# Substitutions in a minibinder against a putative pre-16S rRNA nuclease

The starting design is a 75-residue, three-helix minibinder that rests its second and third helices on the target, a putative pre-16S rRNA nuclease (or possibly one domain of it) from Candidatus Marinimicrobia.

Target sequence: MHYEANPPRSIQIFVLFSRHTCESHILRDPGRILSIDYGEKRIGLAITDPLAITARGFQTLINKDREGLLRNLVDIINSNEIKKIVIGIPYSLDGSIGQMAERVKKFGKELSTKTDVEIEEWPEEYSSEDAKKELRKLGVDFRKDKGKVDRMAAALVLRSYLNAQPLTESL

Starting binder: QKKYKKKLKKLEKVLKALKKFAEENGFKKYKKKFKAIKETFKDIMKMDDEEIKEKYKKIKLYVGQLEKLLKKEAQ

Here is the predicted structure of the unmutated complex.
Amino acid sequence: MHYEANPPRSIQIFVLFSRHTCESHILRDPGRILSIDYGEKRIGLAITDPLAITARGFQTLINKDREGLLRNLVDIINSNEIKKIVIGIPYSLDGSIGQMAERVKKFGKELSTKTDVEIEEWPEEYSSEDAKKELRKLGVDFRKDKGKVDRMAAALVLRSYLNAQPLTESL
Amino acid sequence: QKKYKKKLKKLEKVLKALKKFAEENGFKKYKKKFKAIKETFKDIMKMDDEEIKEKYKKIKLYVGQLEKLLKKEAQ
Repeated sequence: MHYEANPPRSIQIFVLFSRHTCESHILRDPGRILSIDYGEKRIGLAITDPLAITARGFQTLINKDREGLLRNLVDIINSNEIKKIVIGIPYSLDGSIGQMAERVKKFGKELSTKTDVEIEEWPEEYSSEDAKKELRKLGVDFRKDKGKVDRMAAALVLRSYLNAQPLTESL
Repeated sequence: QKKYKKKLKKLEKVLKALKKFAEENGFKKYKKKFKAIKETFKDIMKMDDEEIKEKYKKIKLYVGQLEKLLKKEAQ
């Protein structure tokens, strides 16, 4: 009977305390993770499936109107039920924080004032050449749409993040 | 070599059986979970066998946990 957590169904009533092991807590849905590849002109987005197992390129946003950009991101977060945000931080080769990394960190702080969704910083270890290489491997033509490179770069950051998560803890 | 793609197809048959079981028992609260799993299967099926290997372990675990939950709820 220690399976039951809440009284909405008779088979779930087993503990009246706040501490319990309901079956609904055993099978957690981690939800979609959104990654952000922040650039001066464009922002690449990538998204996971709802089980946070796969990563794919999602959208490209124009980095011009900060208030409009933040509104668009909040809309994306809500409409896709995003549970976590990963922001790629472009550290310098020596591991120091350069001017671009500082701008990205500042952007992340601004976004955190607009949503309650957890935002995690993640090292961006992939170049635009790595994103182009991956697109060529997939047979995707990106010459007429530079946004594809931005979206793939965001997908590589998100893939790196997912691969670093322990198997048992991500489910 | 399509070892993990074959394993994934077998797991998809299990998923379809679980969905039918849930529908027959009126367990409607799992509709979003089945939709989510189906999206994941679609994404993984497009990958080569090496990429599927790692993803397969994660989705197999999830499907197995769902199976246990559904069987217990039917008791």

Helix 2 follows a target loop, with binder A36 against P50, T40 hydrogen-bonded to D49, and D43 hydrogen-bonded to T54. Binder E39 forms salt bridges with target R32 and R56, and D43 also pairs with R56. From helix 3, binder K55 and K58 lie against target I53, while Y62, Q65 and L69 gather around target L27.

Every structure and effect on binding here comes from a computer model, not a measurement. Each variant is built on and compared with the reference, the best design so far. Substitutions always refer to the binder.

## 1. E39Q+I59M

This variant is predicted to bind far worse. Glutamine removes the charge that binder E39 offers target R32 and R56, while methionine replaces a helix 3 isoleucine that only grazes target I53. Losing the salt bridges is a plausible cause, but the variant has no reliable modelled pose, and the two substitutions cannot be separated.

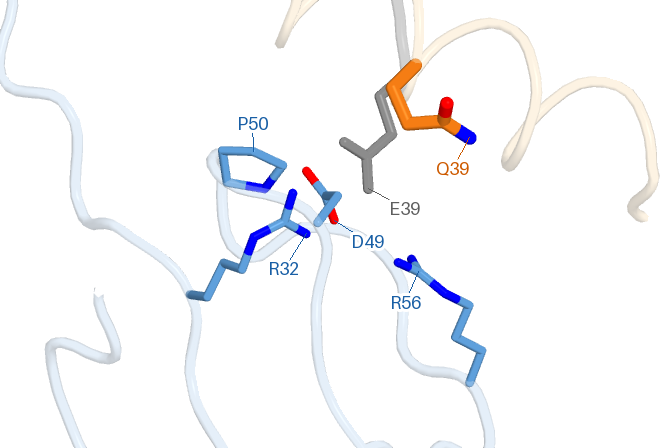
E39Q near target R32, D49, P50 and R56, with the variant laid onto the earlier pose, the old side chain gray, the new one orange and target residues blue. Only one of the repeated predictions is pictured each time, with dashes for its possible hydrogen bonds; the text goes by what most predictions agree on, which may be fewer bonds.

## 2. A36N+D43A

The modelled interaction gets stronger. On helix 2, N36 keeps alanine's contact with target P50 and adds a hydrogen bond to target D29. A43 gives up the aspartate's hydrogen bond to target T54 and salt bridge to target R56, but still sits against T54.

The binder shifts, bringing its I37 and T40 against target L51 and its Y62 against target D29. The new hydrogen bond and packing may outweigh the lost polar contacts, though neither substitution can take sole credit. Both enter the reference.

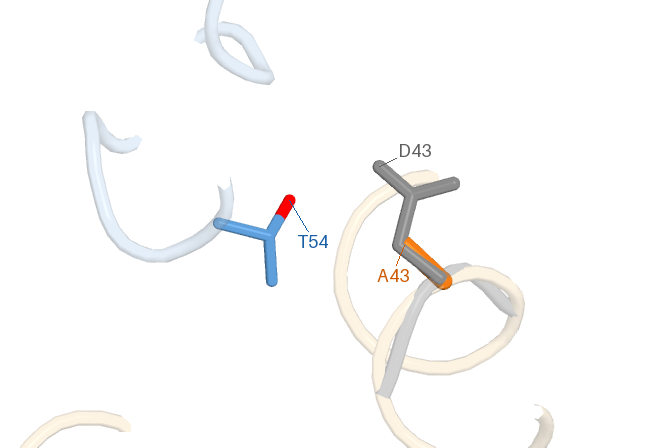
D43A beside target T54, with the old binder laid onto the new pose.

## 3. Y62H+G64Q

The calculation disfavors this pair of helix 3 substitutions. Binder Y62 lies against target L27, D29, L51 and L171 and hydrogen-bonds to D29. The shorter histidine retains only L27 and L51. Q64 reaches target F17, where glycine had no regular partner.

As the pose moves, helix 1 meets target F14 and F17, but binder K33 and L66 lose contacts with target L27, and binder E39 parts from target R56. The new packing apparently does not make up for these losses.

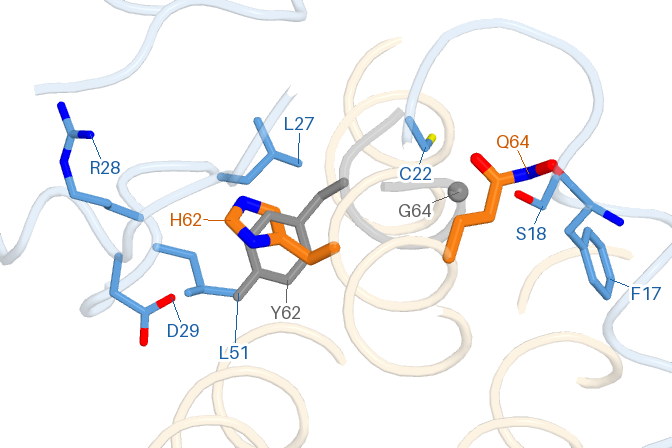
Y62H+G64Q with target F17, S18, C22, L27, R28, D29 and L51.

## 4. Y56F+Y62H

The result is a poorer predicted binder. Position 56, on helix 3, makes no lasting target contact with either ring. H62 again lacks the hydrogen bond to target D29. Although binder Q65 gains a hydrogen bond to the backbone of target L27, K33 loses its own, and L66 and L69 leave that leucine. Suspicion falls on Y62H, which this variant shares with the previous one.

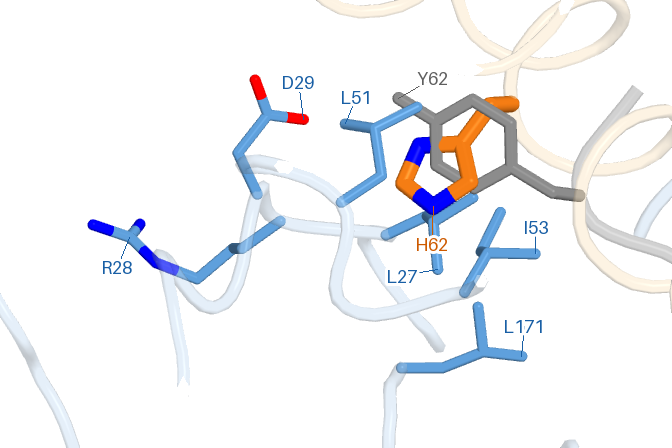
Y62H with target L27, R28, D29, L51, I53 and L171.

## 5. Y56F+A74G

Predicted binding is essentially unchanged, so the reference stays. Neither helix 3 position holds a steady contact with the target, before or after. Because Y56F is tolerated here, Y62H becomes the likelier cause of the decline in variant 4.

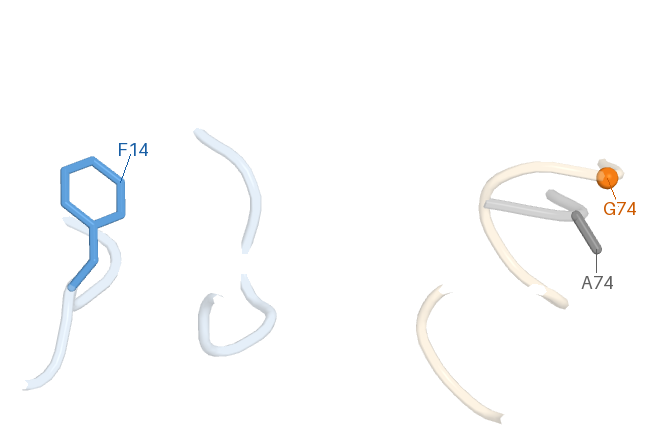
A74G with target F14.

## 6. V14R+L61M

The calculation rates this variant about level with the reference. Position 14, on helix 1, stays clear of the target as valine or arginine. On helix 3, the flexible M61 keeps leucine's contact with target L171 and also reaches target L167. The pose shifts and binder E39 loses its salt bridge to target R56. Neither substitution is kept.

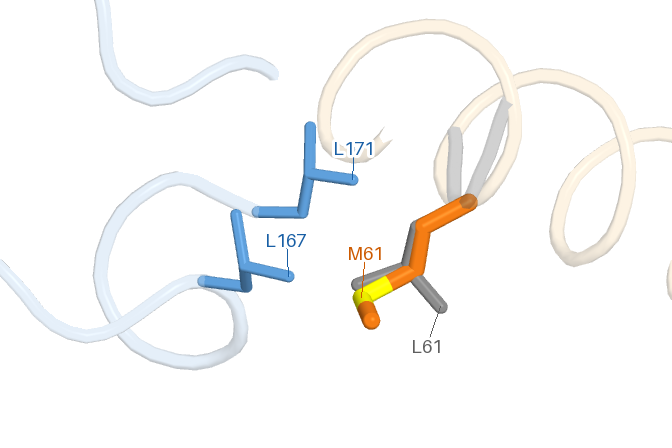
L61M near target L167 and L171, with the old binder laid onto the new pose.

## 7. Y62H+Q65D+K68Q

With these helix 3 substitutions, the modelled interaction gets weaker. H62 once more holds only target L27 and L51. Binder Q65 rests on target L27, whereas the shorter, charged aspartate merely brushes target S24 through L27. Q68 skims target S24, where lysine had no firm contact.

Helix 2 suffers too, as binder K33, N36 and E39 lose their polar links to target L27, D29 and R56, respectively. The result fits a need for tyrosine at 62, although the other substitutions may contribute.

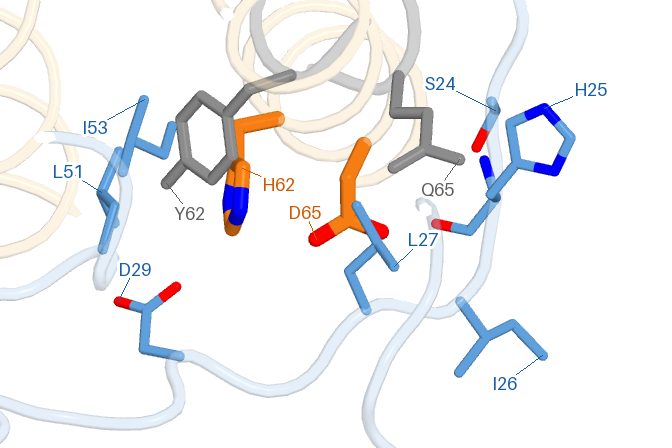
Y62H+Q65D with target S24, H25, I26, L27, D29, L51 and I53.

## 8. A17Q+I37V+G64Q

This combination is computed to be favorable. Position 17, on helix 1, remains out of contact. On helix 2, the smaller V37 preserves isoleucine's packing against target L51. Q64 gives helix 3 a side chain that lies against target V15 and F17, a possible but unproven source of the gain.

All three substitutions are carried forward. The shifted pose lacks the salt bridge from binder E39 to target R56, so that pairing appears dispensable. G64Q also occurred in variant 3, and its showing here points further toward Y62H as the problem there.

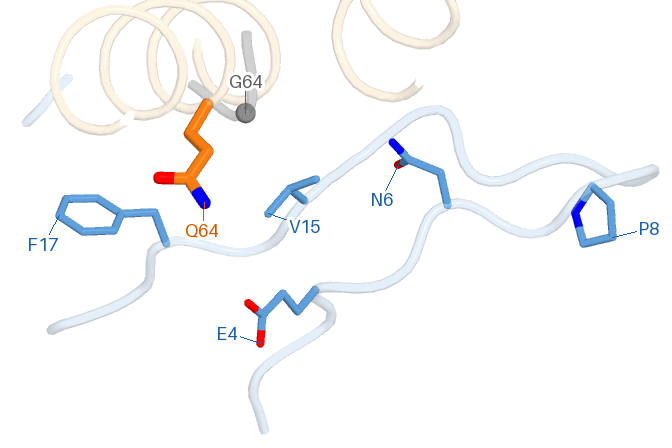
G64Q with target E4, N6, P8, V15 and F17.

## 9. I44M

The variant is predicted to bind better. On helix 2, I44 sits against target T54, yet the methionine only lightly touches I53 and T54, so its own contacts do not explain the gain.

The pose changes, however: binder E51 now lies against target R159 and forms a salt bridge with it, and binder E39 meets target D49, while binder T40 leaves target L51. Replacing a branched side chain with a flexible one may let the helices settle differently. I44M joins the reference.

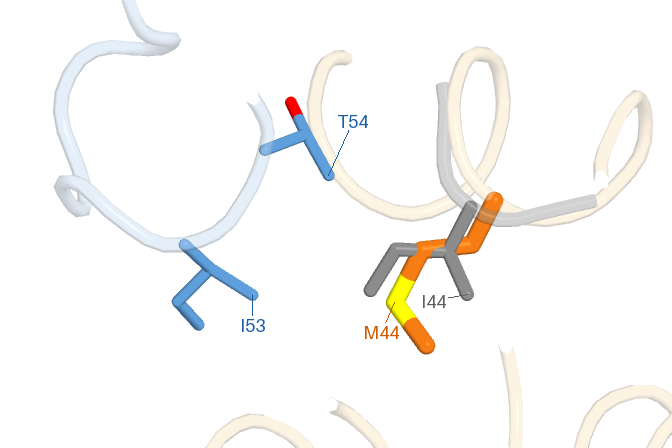
I44M near target I53 and T54, with the old binder laid onto the new pose.

## 10. K32Y+K33R+L69D

Together these are computed to be unfavorable. On helix 2, K33 rests on target L27, hydrogen-bonds to its backbone and forms a salt bridge with target D29. Arginine keeps the charge but hardly touches either residue. Position 32 trades a glancing contact with target E81 for one with D29.

On helix 3, D69 loses leucine's contact with target L27, and binder Q65 and L66 also come away. A carboxylate is a poor partner for leucine, and the loosening around L27 probably matters, whichever substitution drives it.

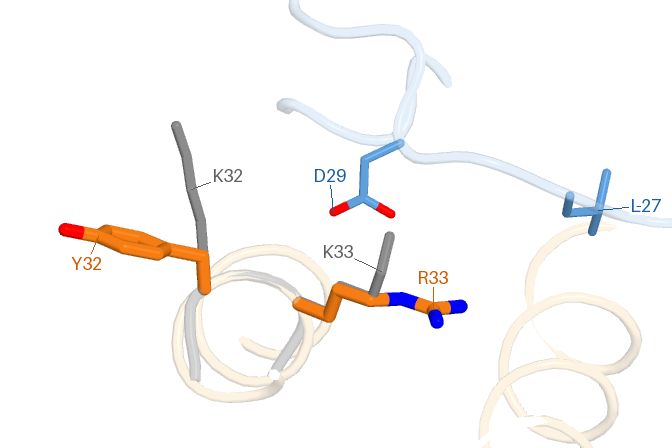
K33R+K32Y near target L27 and D29, with the old binder laid onto the new pose.

## 11. L66K

The modelled interaction gets much weaker. Binder L66, on helix 3, provides hydrophobic packing against target L27. Lysine instead forms a salt bridge with target D29, while binder K33 loses its hold on both D29 and L27.

The new lysine seems to displace an existing partner while sacrificing nonpolar contact. Gains elsewhere, from helix 1 to target F17 and from binder K55 to the backbone of target I53, do not compensate.

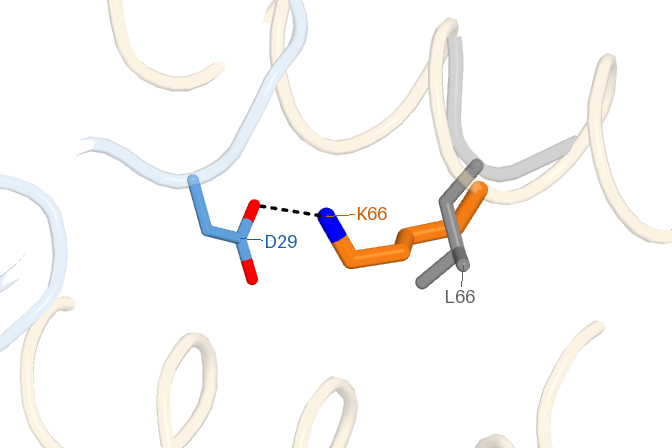
L66K beside target D29, with the old binder laid onto the new pose.

## 12. Y4W+I59V

There is no clear change in predicted binding. Position 4, on helix 1, stays away from the target, and V59 grazes target I53 just as isoleucine does. A shift lets binder K55 hydrogen-bond to the backbone of target I53, without evident benefit. The reference stands.

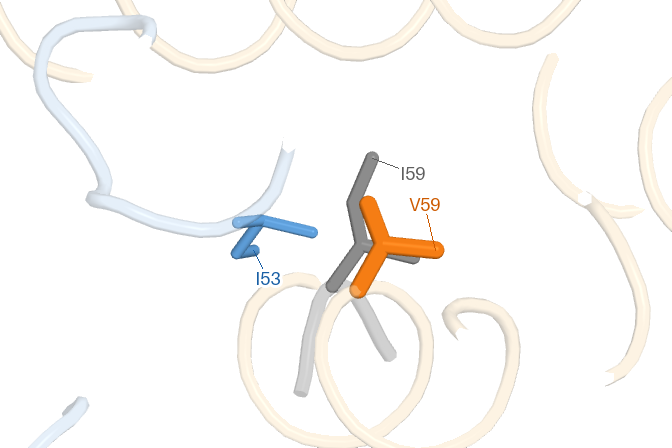
I59V beside target I53.

## 13. K57P+Y62R+K68Q

These substitutions yield a poorer predicted binder. Of tyrosine's contacts with target L27, D29 and L51, R62 keeps only L51, even though its charge might seem suited to D29. P57 newly touches target L167, but proline can distort helix 3. Position 68 moves from target H25 to C22.

The binder gains packing on target F14 and F17, while its E51 and E54 lose contacts with target R159 and its K33 loses packing on target L27. Either the proline or the missing tyrosine could be responsible.

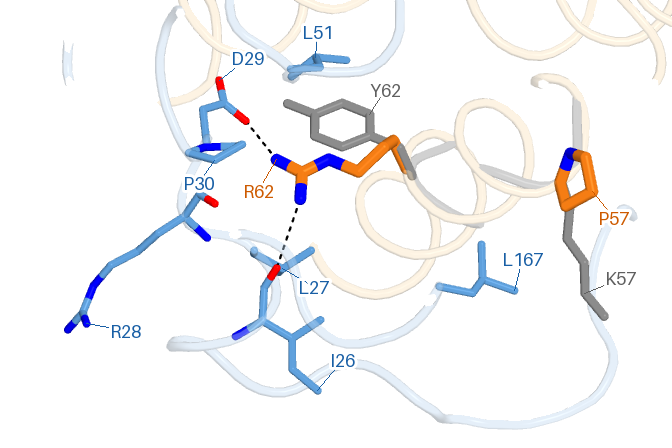
Y62R+K57P with target I26, L27, R28, D29, P30, L51 and L167, with the old binder laid onto the new pose.

## 14. N36R

The calculation strongly disfavors this substitution. Binder N36 hydrogen-bonds to target D29 and fits against target P50 and L51. Arginine makes a salt bridge to D29 and keeps P50, but loses L51.

In the altered pose, binder K33, E39 and E51 lose packing on target L27, D49 and R159, respectively, while binder K55 and I59 gain contacts with target I53. Since alanine and asparagine are both accommodated at 36, arginine is probably too long for this spot.

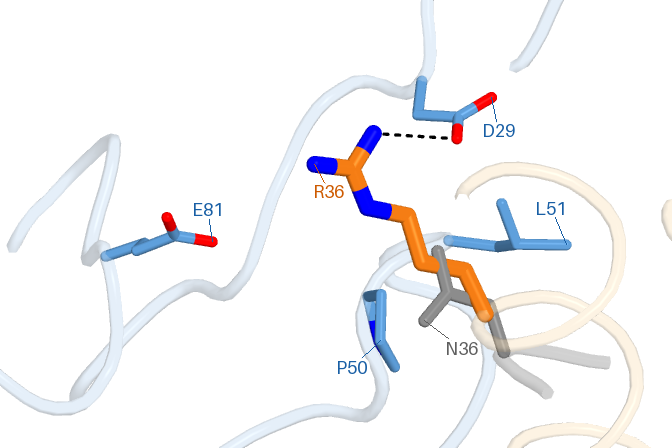
N36R with target D29, P50, L51 and E81.

## 15. T40I+E54Q+L69F

This variant is predicted to bind worse. I40 adds packing on target L51 but has no hydroxyl to hydrogen-bond with target D49. On helix 3, Q54 loses the glutamate's salt bridge to target R159 and only brushes its former hydrogen-bond partner, target N163. F69 extends from target L27 to H25 and I26.

Binder N36, V37 and E39 also lose contacts with target D29, L51 and R32, respectively. Extra nonpolar surface seems a poor exchange for these interactions, though no single substitution can be blamed.

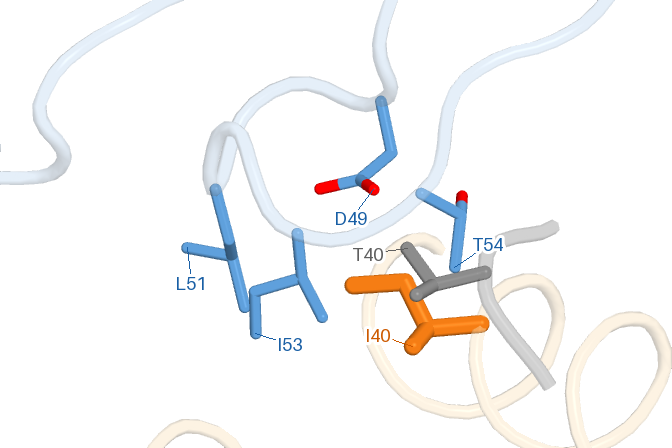
T40I with target D49, L51, I53 and T54.

## The final design and what the target wants

The best design is variant 9, which carries A17Q+A36N+I37V+D43A+I44M+G64Q. It is predicted to bind far better than the start, and its interface is modelled with confidence.

Final binder: QKKYKKKLKKLEKVLKQLKKFAEENGFKKYKKKFKNVKETFKAMMKMDDEEIKEKYKKIKLYVQQLEKLLKKEAQ

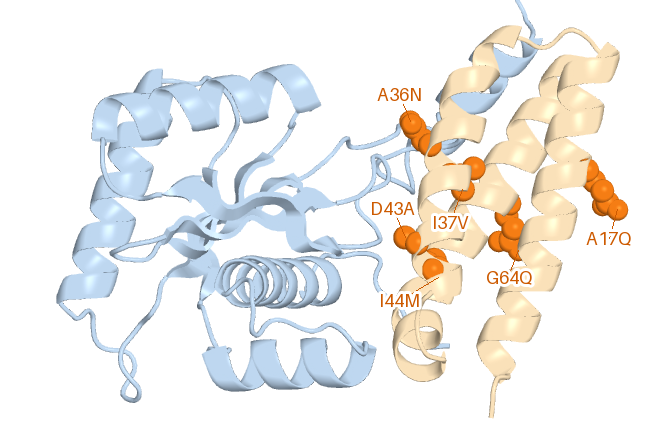
The final complex, with the target pale blue, the binder pale orange and side chains that differ from the start as orange spheres.

The predictions favor a binder that encloses target L27 while satisfying nearby D29. Binder K33 and Y62 each do both jobs, and Q65, L66 and L69 complete the packing. The clearest evidence here supports leucine at 66, and every variant that replaces tyrosine 62 is a poorer predicted binder.

Along the target loop from D49 to T54, the calculation favors designs with compact side chains: asparagine at 36 to bond with D29, valine at 37 against L51, threonine at 40 to bond with D49, and alanine at 43 against T54. Of these, only position 36 is tested alone. Methionine is favored at 44, apparently through its effect on the pose. Around this core, the preferred design pairs binder E39 with target R32, D48 with K137, and E51 and E54 with R159, while salt bridges to target R56 appear optional.

The predictions argue against long cationic side chains at 36 or 66, even though both form a salt bridge with target D29. More tentatively, they discourage acidic residues facing target L27, proline within helix 3, and neutralizing binder E39 or E54. Variants that change only positions with little or no target contact bring no predicted gain.